Mutating an antibody Fv against a DUF2958 domain-containing protein from Acidobacteriota

Target sequence: MQLLTGELRASIPRLYSQEHVRLDERIVHAKFFFPAGNWTWFVTEGEEEDRDYRMFGFVIGFEEEWGYFSLNELESISAHGWTVERDIHFEPGKFADVIESFRKERGL

Starting Fv, heavy and light variable domains: VH: QVQLKESGPGILQPSQTLSLTCSFSGFSFLKGFMSFSWIRQPSGKGLEWLAHIRWQNKEYYNPSLKSRLKISKDTSNNQVFLKITSVDTADTATYYCVQRTLAYWGQGTSVTVSS VL: DIVLTQSPGSLAVSLGQRATISCRASESVLGYAFDSLHWYQQKPGQPPKLLIYRASIRQSGIPDRFSGSGSRTDFTLTINPVEADDVATYYCQQSLGGRSTFGAGTKLEIK

The predicted pose of the binder on its target:
């Protein structure tokens, strides 16, 4: 499945363009997840970088943190026939609202 | 799948620097997102977290030991390191390397600081 | 630093019965998405083994008789039914914000 569509490339703000915006108020534009491993990536910013696309967002794995990651890194993830997928039902929204919904879906 | 093996000097004298190496092998499907910790356990006692290095190379240290600790990694050679300066007998313990992304623990390496 | 208080320090449980181990944090371990609280089993002469992470998620390969519950400051590890293989020391760990602490441990024995 294509993780980064043309529509997403056009709509995601450039890296560092929101330094004046509190993290909880930034718009999450995409959600990627790894079905076999309980990993989720929420994307708030992104930018073309050589032959890659560098993103900033919130990563949920064993731990949770804001950070940078790339499209090539996500596309390289594979285990037991599973790969990282884009949540096609995800609707963009403020991080605070997105993360609250994420917690509620998991009973937290 | 991922395996971790700690190595160290075994025995040190007080005031020396303890250098530990964690060699990891096998395939991690989360290669770009690997994080590592060092944890120690004195014989018959509980677990004490020492340091953590996250996949973005951000470093975290136990505040009671922070000035004596340095964690680093060399992913090209599949190694993670810990240094503890100015050791004393209280640093005698088994030292564990932990790959936190998938919660794999090494078998530990025993370190004795004797005067 | 967040202090984790485990109780009891030790317990003896008959085979087939339920064991309940408590971990109380001095302040909330809830992050943005989950409670950063984990449970480990350690048998003598072995490294710790992860049982439960993020308060309630069972690690791959861990039997259903291990479960975790609780939120924010109060957490419970439940072993039901207890089997002979469960003789070990159990630790809780928090990892909120990148630093970490462990509880003092709870020793489980079969009576």
């Amino acid at each position: 499945m294509q993780l980064l569509t043309g529509e997403l490339r056009a709509s995601i703000p450039r890296l560092y363009s929101q330094e004046h915006v509190r993290l909880d108020e930034r718009i999450v534009h995409a959600k990627f997840f790894f079905p076999a491993g309980n990993w989720t990536w929420f994307v708030t910013e992104g930018e073309e970088e050589d032959r890659d696309y560098r993103m900033f967002g919130f990563v949920i794995g064993f731990e949770e943190e804001w950070g940078y990651f790339s499209l090539n890194e996500l596309e390289s993830i594979s285990a037991h026939g599973w790969t990282v997928e884009r949540d096609i039902h995800f609707e963009p929204g403020k991080f605070a609202d997105v993360i609250e919904s994420f917690r509620k879906e998991r009973g937290l | 799948q991922v395996q971790l093996k700690e190595s160290g000097p075994g025995i040190l004298q007080p005031s020396q620097t303890l250098s530990l190496t964690c060699s990891f092998s096998g395939f991690s499907f989360l290669k770009g997102f690997m994080s590592f910790s060092w944890i120690r356990q004195p014989s018959g006692k509980g677990l004490e977290w020492l340091a953590h290095i996250r996949w973005q190379n951000k470093e975290y240290y136990n505040p009671s030991l922070k000035s004596r600790l340095k964690i680093s990694k060399d992913t090209s050679n599949n190694q993670v390191f810990l240094k503890i300066t100015s050791v004393d007998t209280a640093d005698t313990a088994t030292y564990y390397c932990v790959q936190r992304t998938l919660a794999y623990w090494g078998q530990g390496t025993s370190v004795t600081v004797s005067s | 630093d967040i202090v984790l208080t485990q109780s009891p320090g030790s317990l003896a449980v008959s085979l087939g019965q339920r064991a309940t181990i408590s971990c109380r944090a001095s302040e909330s371990v809830l992050g943005y998405a989950f409670d950063s609280l984990h449970w480990y089993q350690q048998k003598p002469g072995q490294p710790p083994k992860l049982l439960i992470y993020r308060a309630s998620i069972r690690q791959s390969g861990i039997p259903d008789r291990f479960s975790g519950s609780g939120s924010r400051t109060d957490f419970t590890l439940t072993i039901n039914p207890v089997e002979a293989d469960d003789v070990a020391t159990y630790y809780c760990q928090q990892s909120l914000g990148g630093r970490s602490t462990f509880g003092a441990g709870t020793k489980l024995e079969i009576k």

The target site combined aromatic and aliphatic residues, including W39, W41, F62 and F102, with an acidic stretch, E63 to E65. Antibody residues are labelled heavy or light and numbered sequentially along each chain; all others belong to the target. Every structure and outcome here was computed, and none came from an assay. Each mutant was compared with its parent, the best design up to that point.

1. Heavy F33W + heavy R54W. Heavy F33 sat among target W39, W41, F69, E73, L74 and I77, while heavy R54 formed salt bridges with E63 and E65. The mutant was predicted to bind more weakly than the parent. Heavy W33 kept the same neighbours, and heavy W54 lay against both glutamates without pairing charges. Either bulky ring could have been responsible.

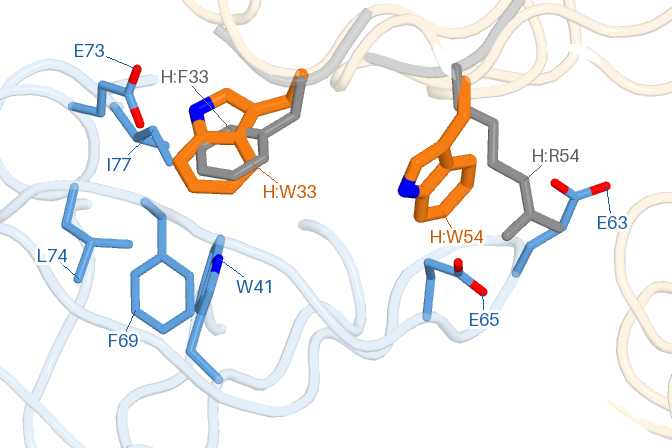
Heavy F33W + heavy R54W near target W41, F69, E63 and E65, with old side chains gray, new ones orange and target residues blue. These views use one predicted model apiece and draw its polar contacts as dashes; the description keeps to bonds found in a majority of the models.

2. Heavy L30M + light R54T. Heavy L30 touched target W39 and I77; light R54 hydrogen-bonded to the N38 and G61 backbone. With these mutations, predicted binding was essentially unchanged. Methionine kept the leucine's contacts, while threonine gave up the hydrogen bonds, suggesting that they were dispensable.

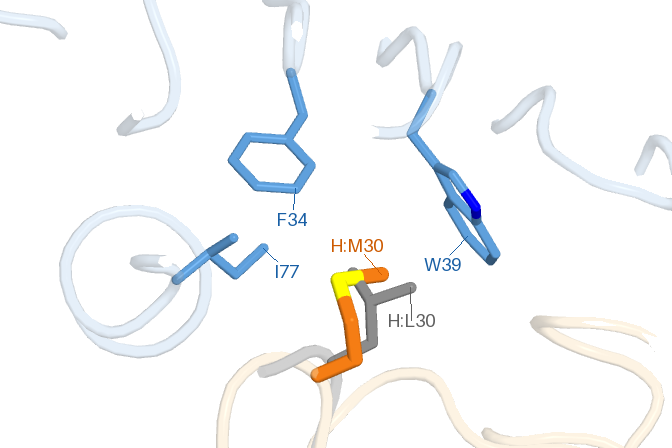
Heavy L30M beside target F34, W39 and I77.

3. Heavy F33M + light A33E. Heavy F33 occupied its largely hydrophobic pocket, and light A33 touched target I60, I99 and F102. Predicted recognition was far poorer than the parent's. The methionine left the pocket for V59, and the glutamate paired with R106 but lay near the like-charged E64. Lost packing and repulsion were both plausible causes.

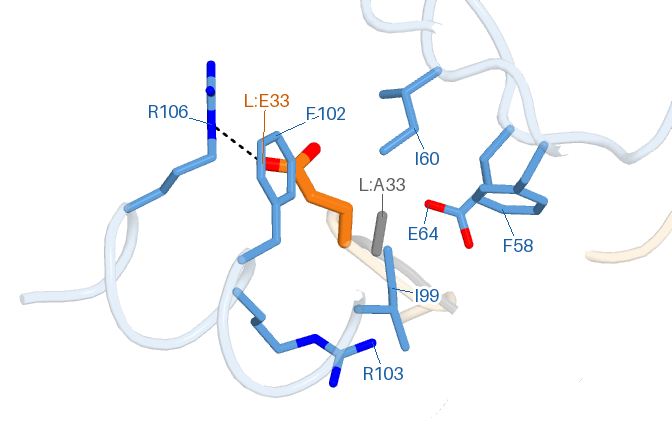
Light A33E among target I60, E64, F102 and R106.

4. Heavy F33P + heavy T101N. Both original residues contacted target W39, heavy F33 as part of its pocket. This mutant performed far worse than the parent in the predictions. Asparagine still reached W39, but proline retained only W39 and I77, so an underfilled pocket was the likelier explanation.

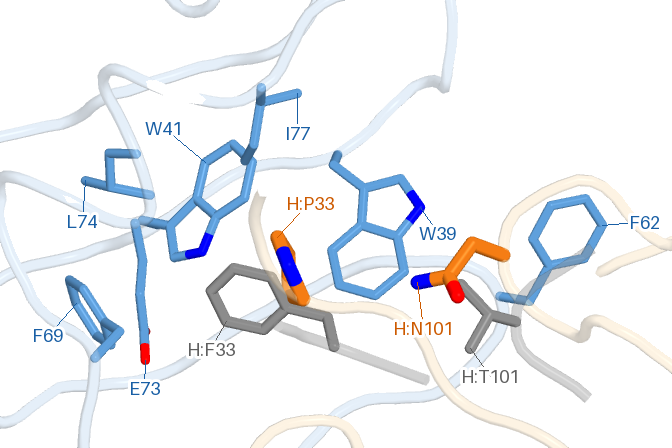
Heavy F33P + heavy T101N with target W39, W41, F69 and I77.

5. Heavy R54L. The arginine paired with target E63 and E65. Mutant and parent were predicted to bind about equally. Leucine rested against E65, and light S95 gained a hydrogen bond to E63. The salt bridges apparently contributed little net benefit, as often happens when charged groups must shed water to pair.

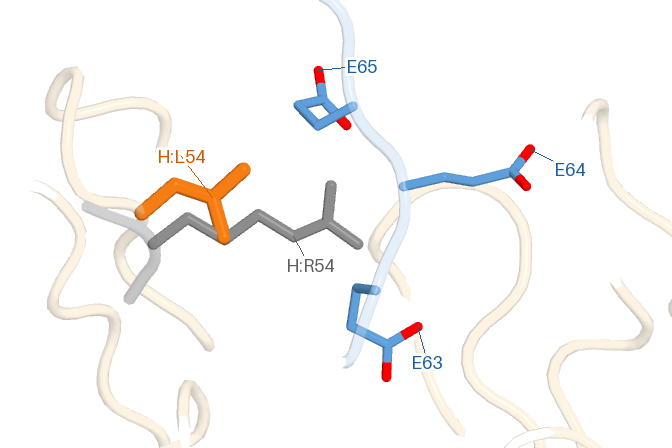
Heavy R54L beside target E63, E64 and E65.

6. Heavy F33A + light G31D + light S95G. Heavy F33 filled its pocket, whereas light G31 and light S95 only grazed target E64 and E63, respectively. Carrying these mutations, the Fv was expected to bind less strongly. It shifted on the target, with alanine hardly making contact and aspartate close to E63 and E64. The vacated pocket and the charge clash may both have mattered.

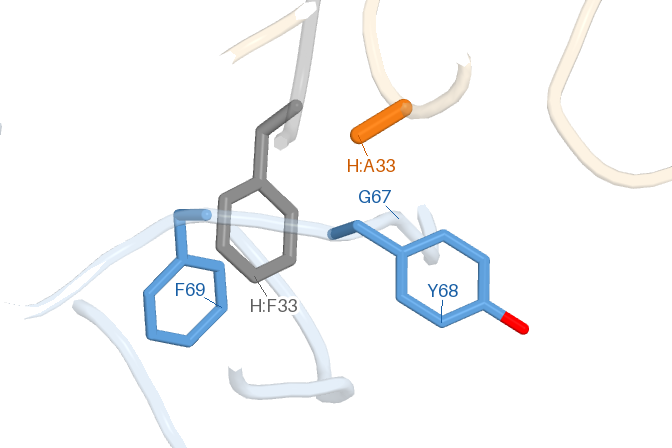
Heavy F33A near target G67, Y68 and F69, with the old binder laid onto the new pose.

7. Light S95T. The serine made only glancing contact with target E63. Computed recognition roughly equalled the parent's. Threonine merely brushed F62, consistent with a peripheral position that tolerated an extra methyl group.

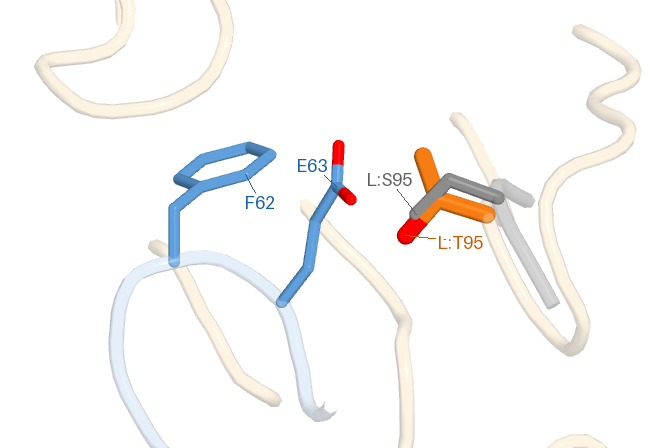
Light S95T near target F62 and E63.

8. Heavy R100Y + light F34G + light Y53G. Heavy R100 paired with target E63; light F34 lay against I60, E63 and E64; light Y53 touched F62 and hydrogen-bonded to N38. The mutant fared worse than the parent in the model. The new tyrosine contacted E63, but both glycines lost nearly all contact. Removing the light-chain rings probably cost useful surface.

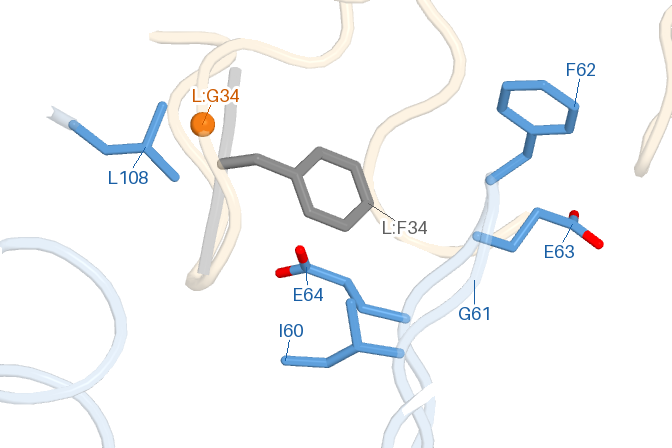
Light F34G with target I60, E63, E64 and L108.

9. Heavy R54E + light H38L. Heavy R54 bridged target E63 and E65, and light H38 touched F62. Predicted binding was weaker than the parent's. The Fv shifted, leaving the glutamate without a steady partner and the leucine against E63. Since heavy R54L had been tolerated, repulsion by the acidic stretch seemed likelier than a need for arginine, although light H38L may have contributed.

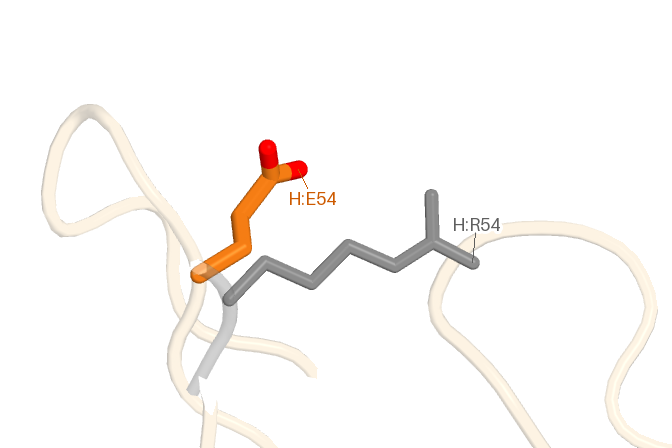
Heavy R54E, with the old binder laid onto the new pose and no target residue close enough to draw.

10. Heavy G32P. The glycine scarcely reached target E73. With this mutation, the Fv was predicted to bind more strongly, and it became the parent. Proline packed against E73, and light S95 gained a hydrogen bond to E63. Proline also restricts the backbone, so it may have steadied CDR-H1 next to heavy F33.

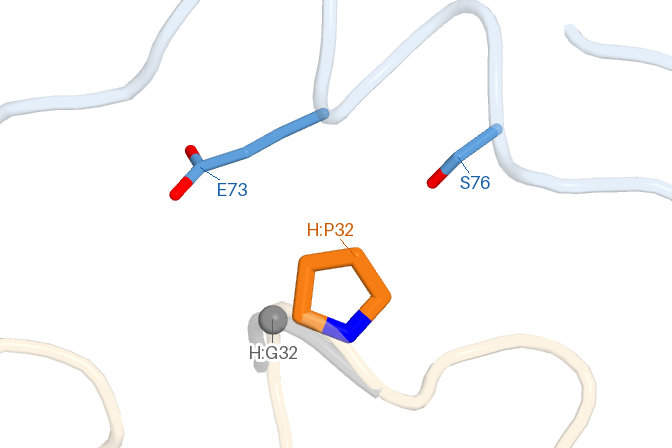
Heavy G32P beside target E73 and S76.

11. Heavy F33I + heavy Y60H. Heavy F33 still filled its pocket, while heavy Y60 skimmed target E65. Modelled recognition was far poorer than the parent's. Isoleucine reached only W39 and W41, histidine made no steady contact, and heavy L30 lost W39 and I77. A branched side chain probably could not replace the flat ring.

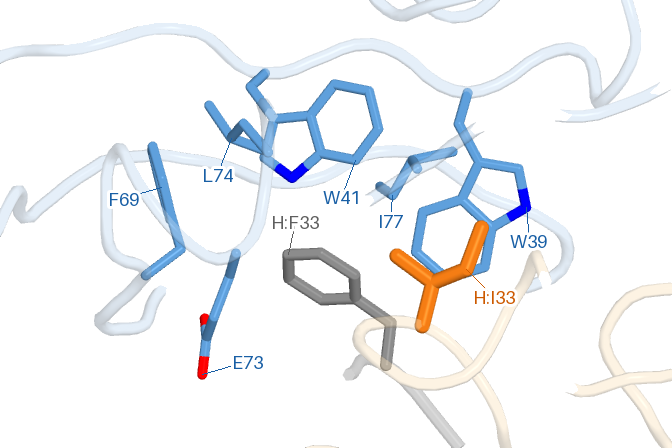
Heavy F33I among target W39, W41, F69 and L74.

12. Heavy W55R + heavy A103G + light Y32L. Heavy W55 touched target V59 and E65, heavy A103 touched F62, and light Y32 lay against F58 and F95. The mutant outperformed the parent in the predictions, and all three mutations were kept. Arginine paired with E73 and hydrogen-bonded to the Y68 backbone, glycine lost contact, and leucine kept both phenylalanines. Heavy S35 also gained a hydrogen bond to E63. The new polar contacts may have helped, but no mutation was tested alone.

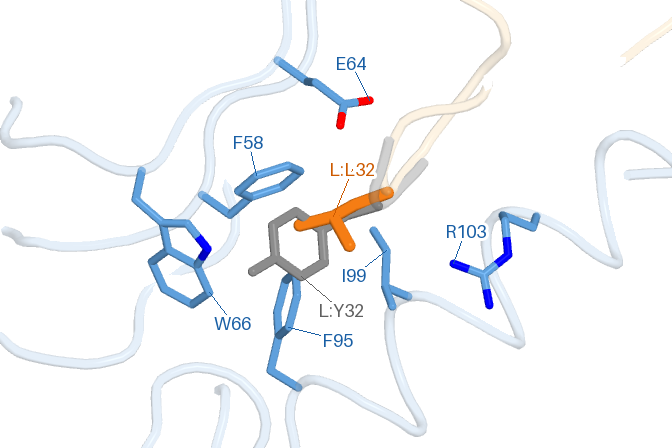
Light Y32L among target F58, E64, F95 and R103.

13. Heavy R100I + heavy L102G. In this parent, heavy R100 lay against target F62 without its earlier salt bridge, and heavy L102 had no steady contact. The mutant was predicted to bind more tightly and became the parent. Isoleucine kept F62, and glycine remained out of contact. An uncharged side chain may have suited that ring better, or glycine may have relaxed CDR-H3; the contacts did not settle it.

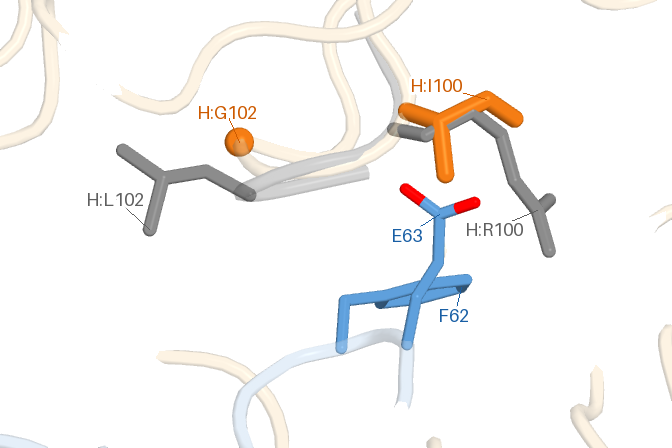
Heavy R100I + heavy L102G near target F62 and E63.

14. Heavy I100Y. The isoleucine rested on target F62. With tyrosine there, computed binding strength stayed about the same, and the parent was retained. Tyrosine also met F62, suggesting that either aliphatic or aromatic packing could serve.

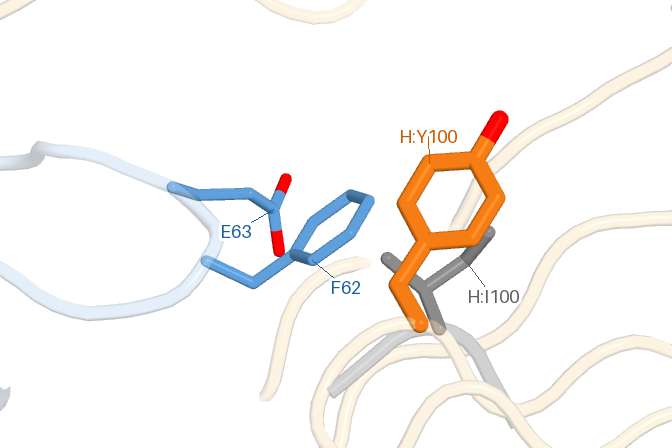
Heavy I100Y beside target F62 and E63.

15. Heavy S35L + light I57V. Heavy S35 hydrogen-bonded to target E63, and light I57 touched N38. Predicted recognition fell far below the parent's. Both replacements made only marginal contact, and heavy H52 also lost its hydrogen bond to E63. Depriving that carboxylate of polar partners was a likely cause, though valine's part was not isolated.

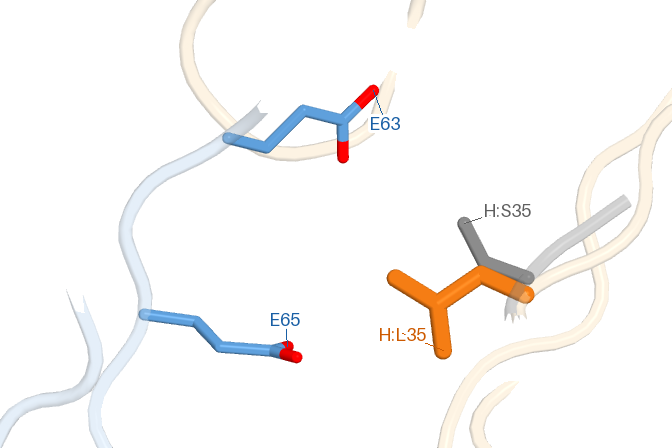
Heavy S35L near target E63 and E65.

16. Heavy L30V + light F34Y + light D35L. Heavy L30 touched target W39, light F34 lay against I60, E63 and E64, and light D35 grazed L108. In the model, this mutant did far worse than the parent. Yet valine kept W39, tyrosine added hydrogen bonds to the F62–E64 backbone, and leucine packed against L108. The contacts did not explain the loss.

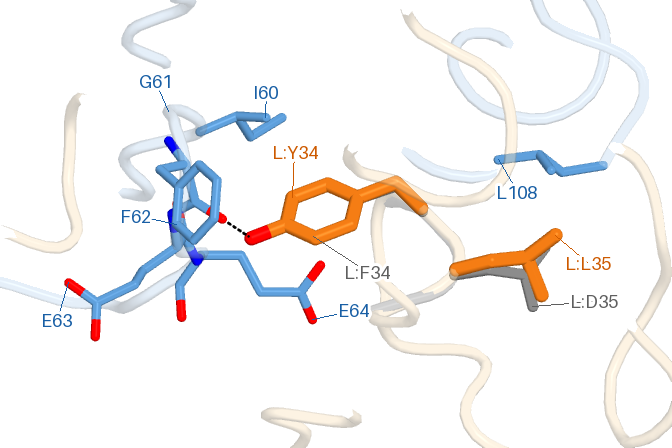
Light F34Y + light D35L with target I60, F62, E63, E64 and L108.

17. Heavy I100L + light A33Y. Heavy I100 touched target F62; light A33 touched I60 and F102, with its backbone bonded to E64. The mutant was expected to bind more weakly than the parent. Leucine kept F62, and tyrosine additionally reached I99, R103 and L108. Crowding at light 33 was possible, but the contacts gave no clear reason.

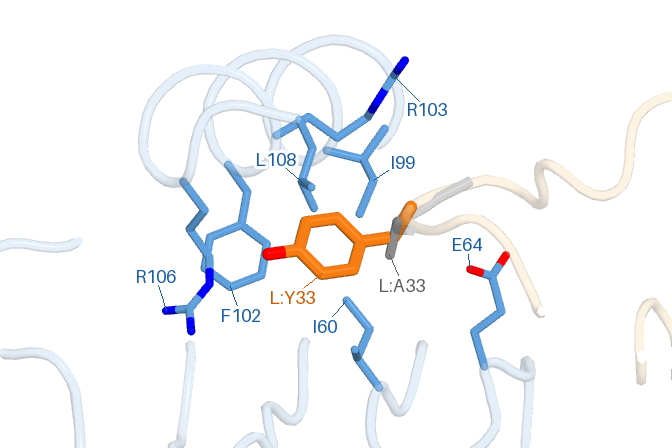
Light A33Y among target I60, I99, F102, R103 and L108.

18. Heavy L30F. The leucine contacted target W39. With phenylalanine, predicted binding was about unchanged. The ring also reached F34 and I77, but heavy F29 lost target F34, so the neighbours may simply have traded contacts.

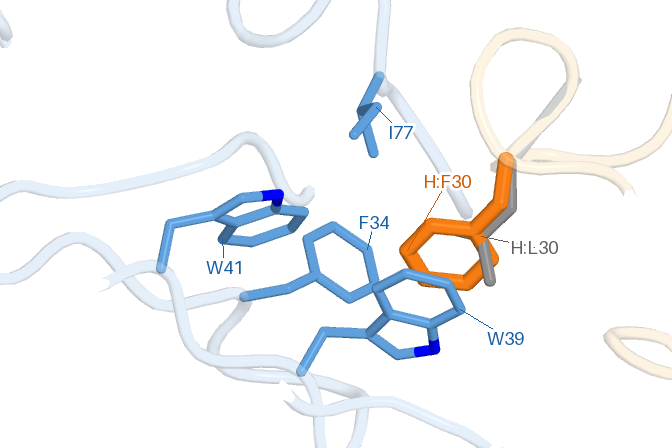
Heavy L30F among target F34, W39, W41 and I77.

The best design was mutant 13, carrying heavy G32P + W55R + R100I + L102G + A103G and light Y32L. It was predicted to bind far better than the starting Fv, with a confidently modelled interface.

Final Fv: VH: QVQLKESGPGILQPSQTLSLTCSFSGFSFLKPFMSFSWIRQPSGKGLEWLAHIRRQNKEYYNPSLKSRLKISKDTSNNQVFLKITSVDTADTATYYCVQITGGYWGQGTSVTVSS VL: DIVLTQSPGSLAVSLGQRATISCRASESVLGLAFDSLHWYQQKPGQPPKLLIYRASIRQSGIPDRFSGSGSRTDFTLTINPVEADDVATYYCQQSLGGRSTFGAGTKLEIK

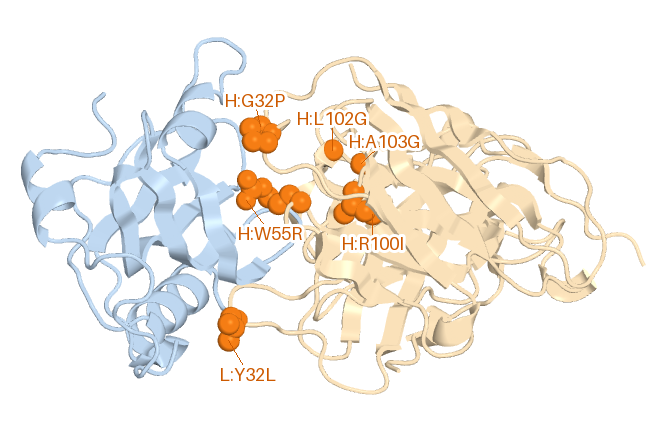
The final complex, with the target pale blue, the binder pale orange and side chains that differ from the start as orange spheres.

For this target, the predictions favored phenylalanine at heavy 33, in the pocket around W39, W41 and F69; every mutant replacing it fared worse, although each carried other mutations. Proline at heavy 32 gave the only gain traceable to one mutation. Serine at heavy 35 and histidine at heavy 52 supplied polar partners for target E63, while arginine at heavy 55, paired with E73, came with a favored combination. Isoleucine or tyrosine at heavy 100 suited target F62. On the light chain, the favored design placed leucine at 32, alanine at 33 and phenylalanine at 34 against the surface formed by target F58, I60, F95 and F102.

Heavy 30 accepted methionine or phenylalanine, and heavy 54 accepted leucine. The predictions argued, always from combined mutations, against acidic residues near target E63 to E65, leucine at heavy 35, stripping the rings from light 34 and 53, and enlarging light 33. Extra contacts alone did not reliably improve predicted binding.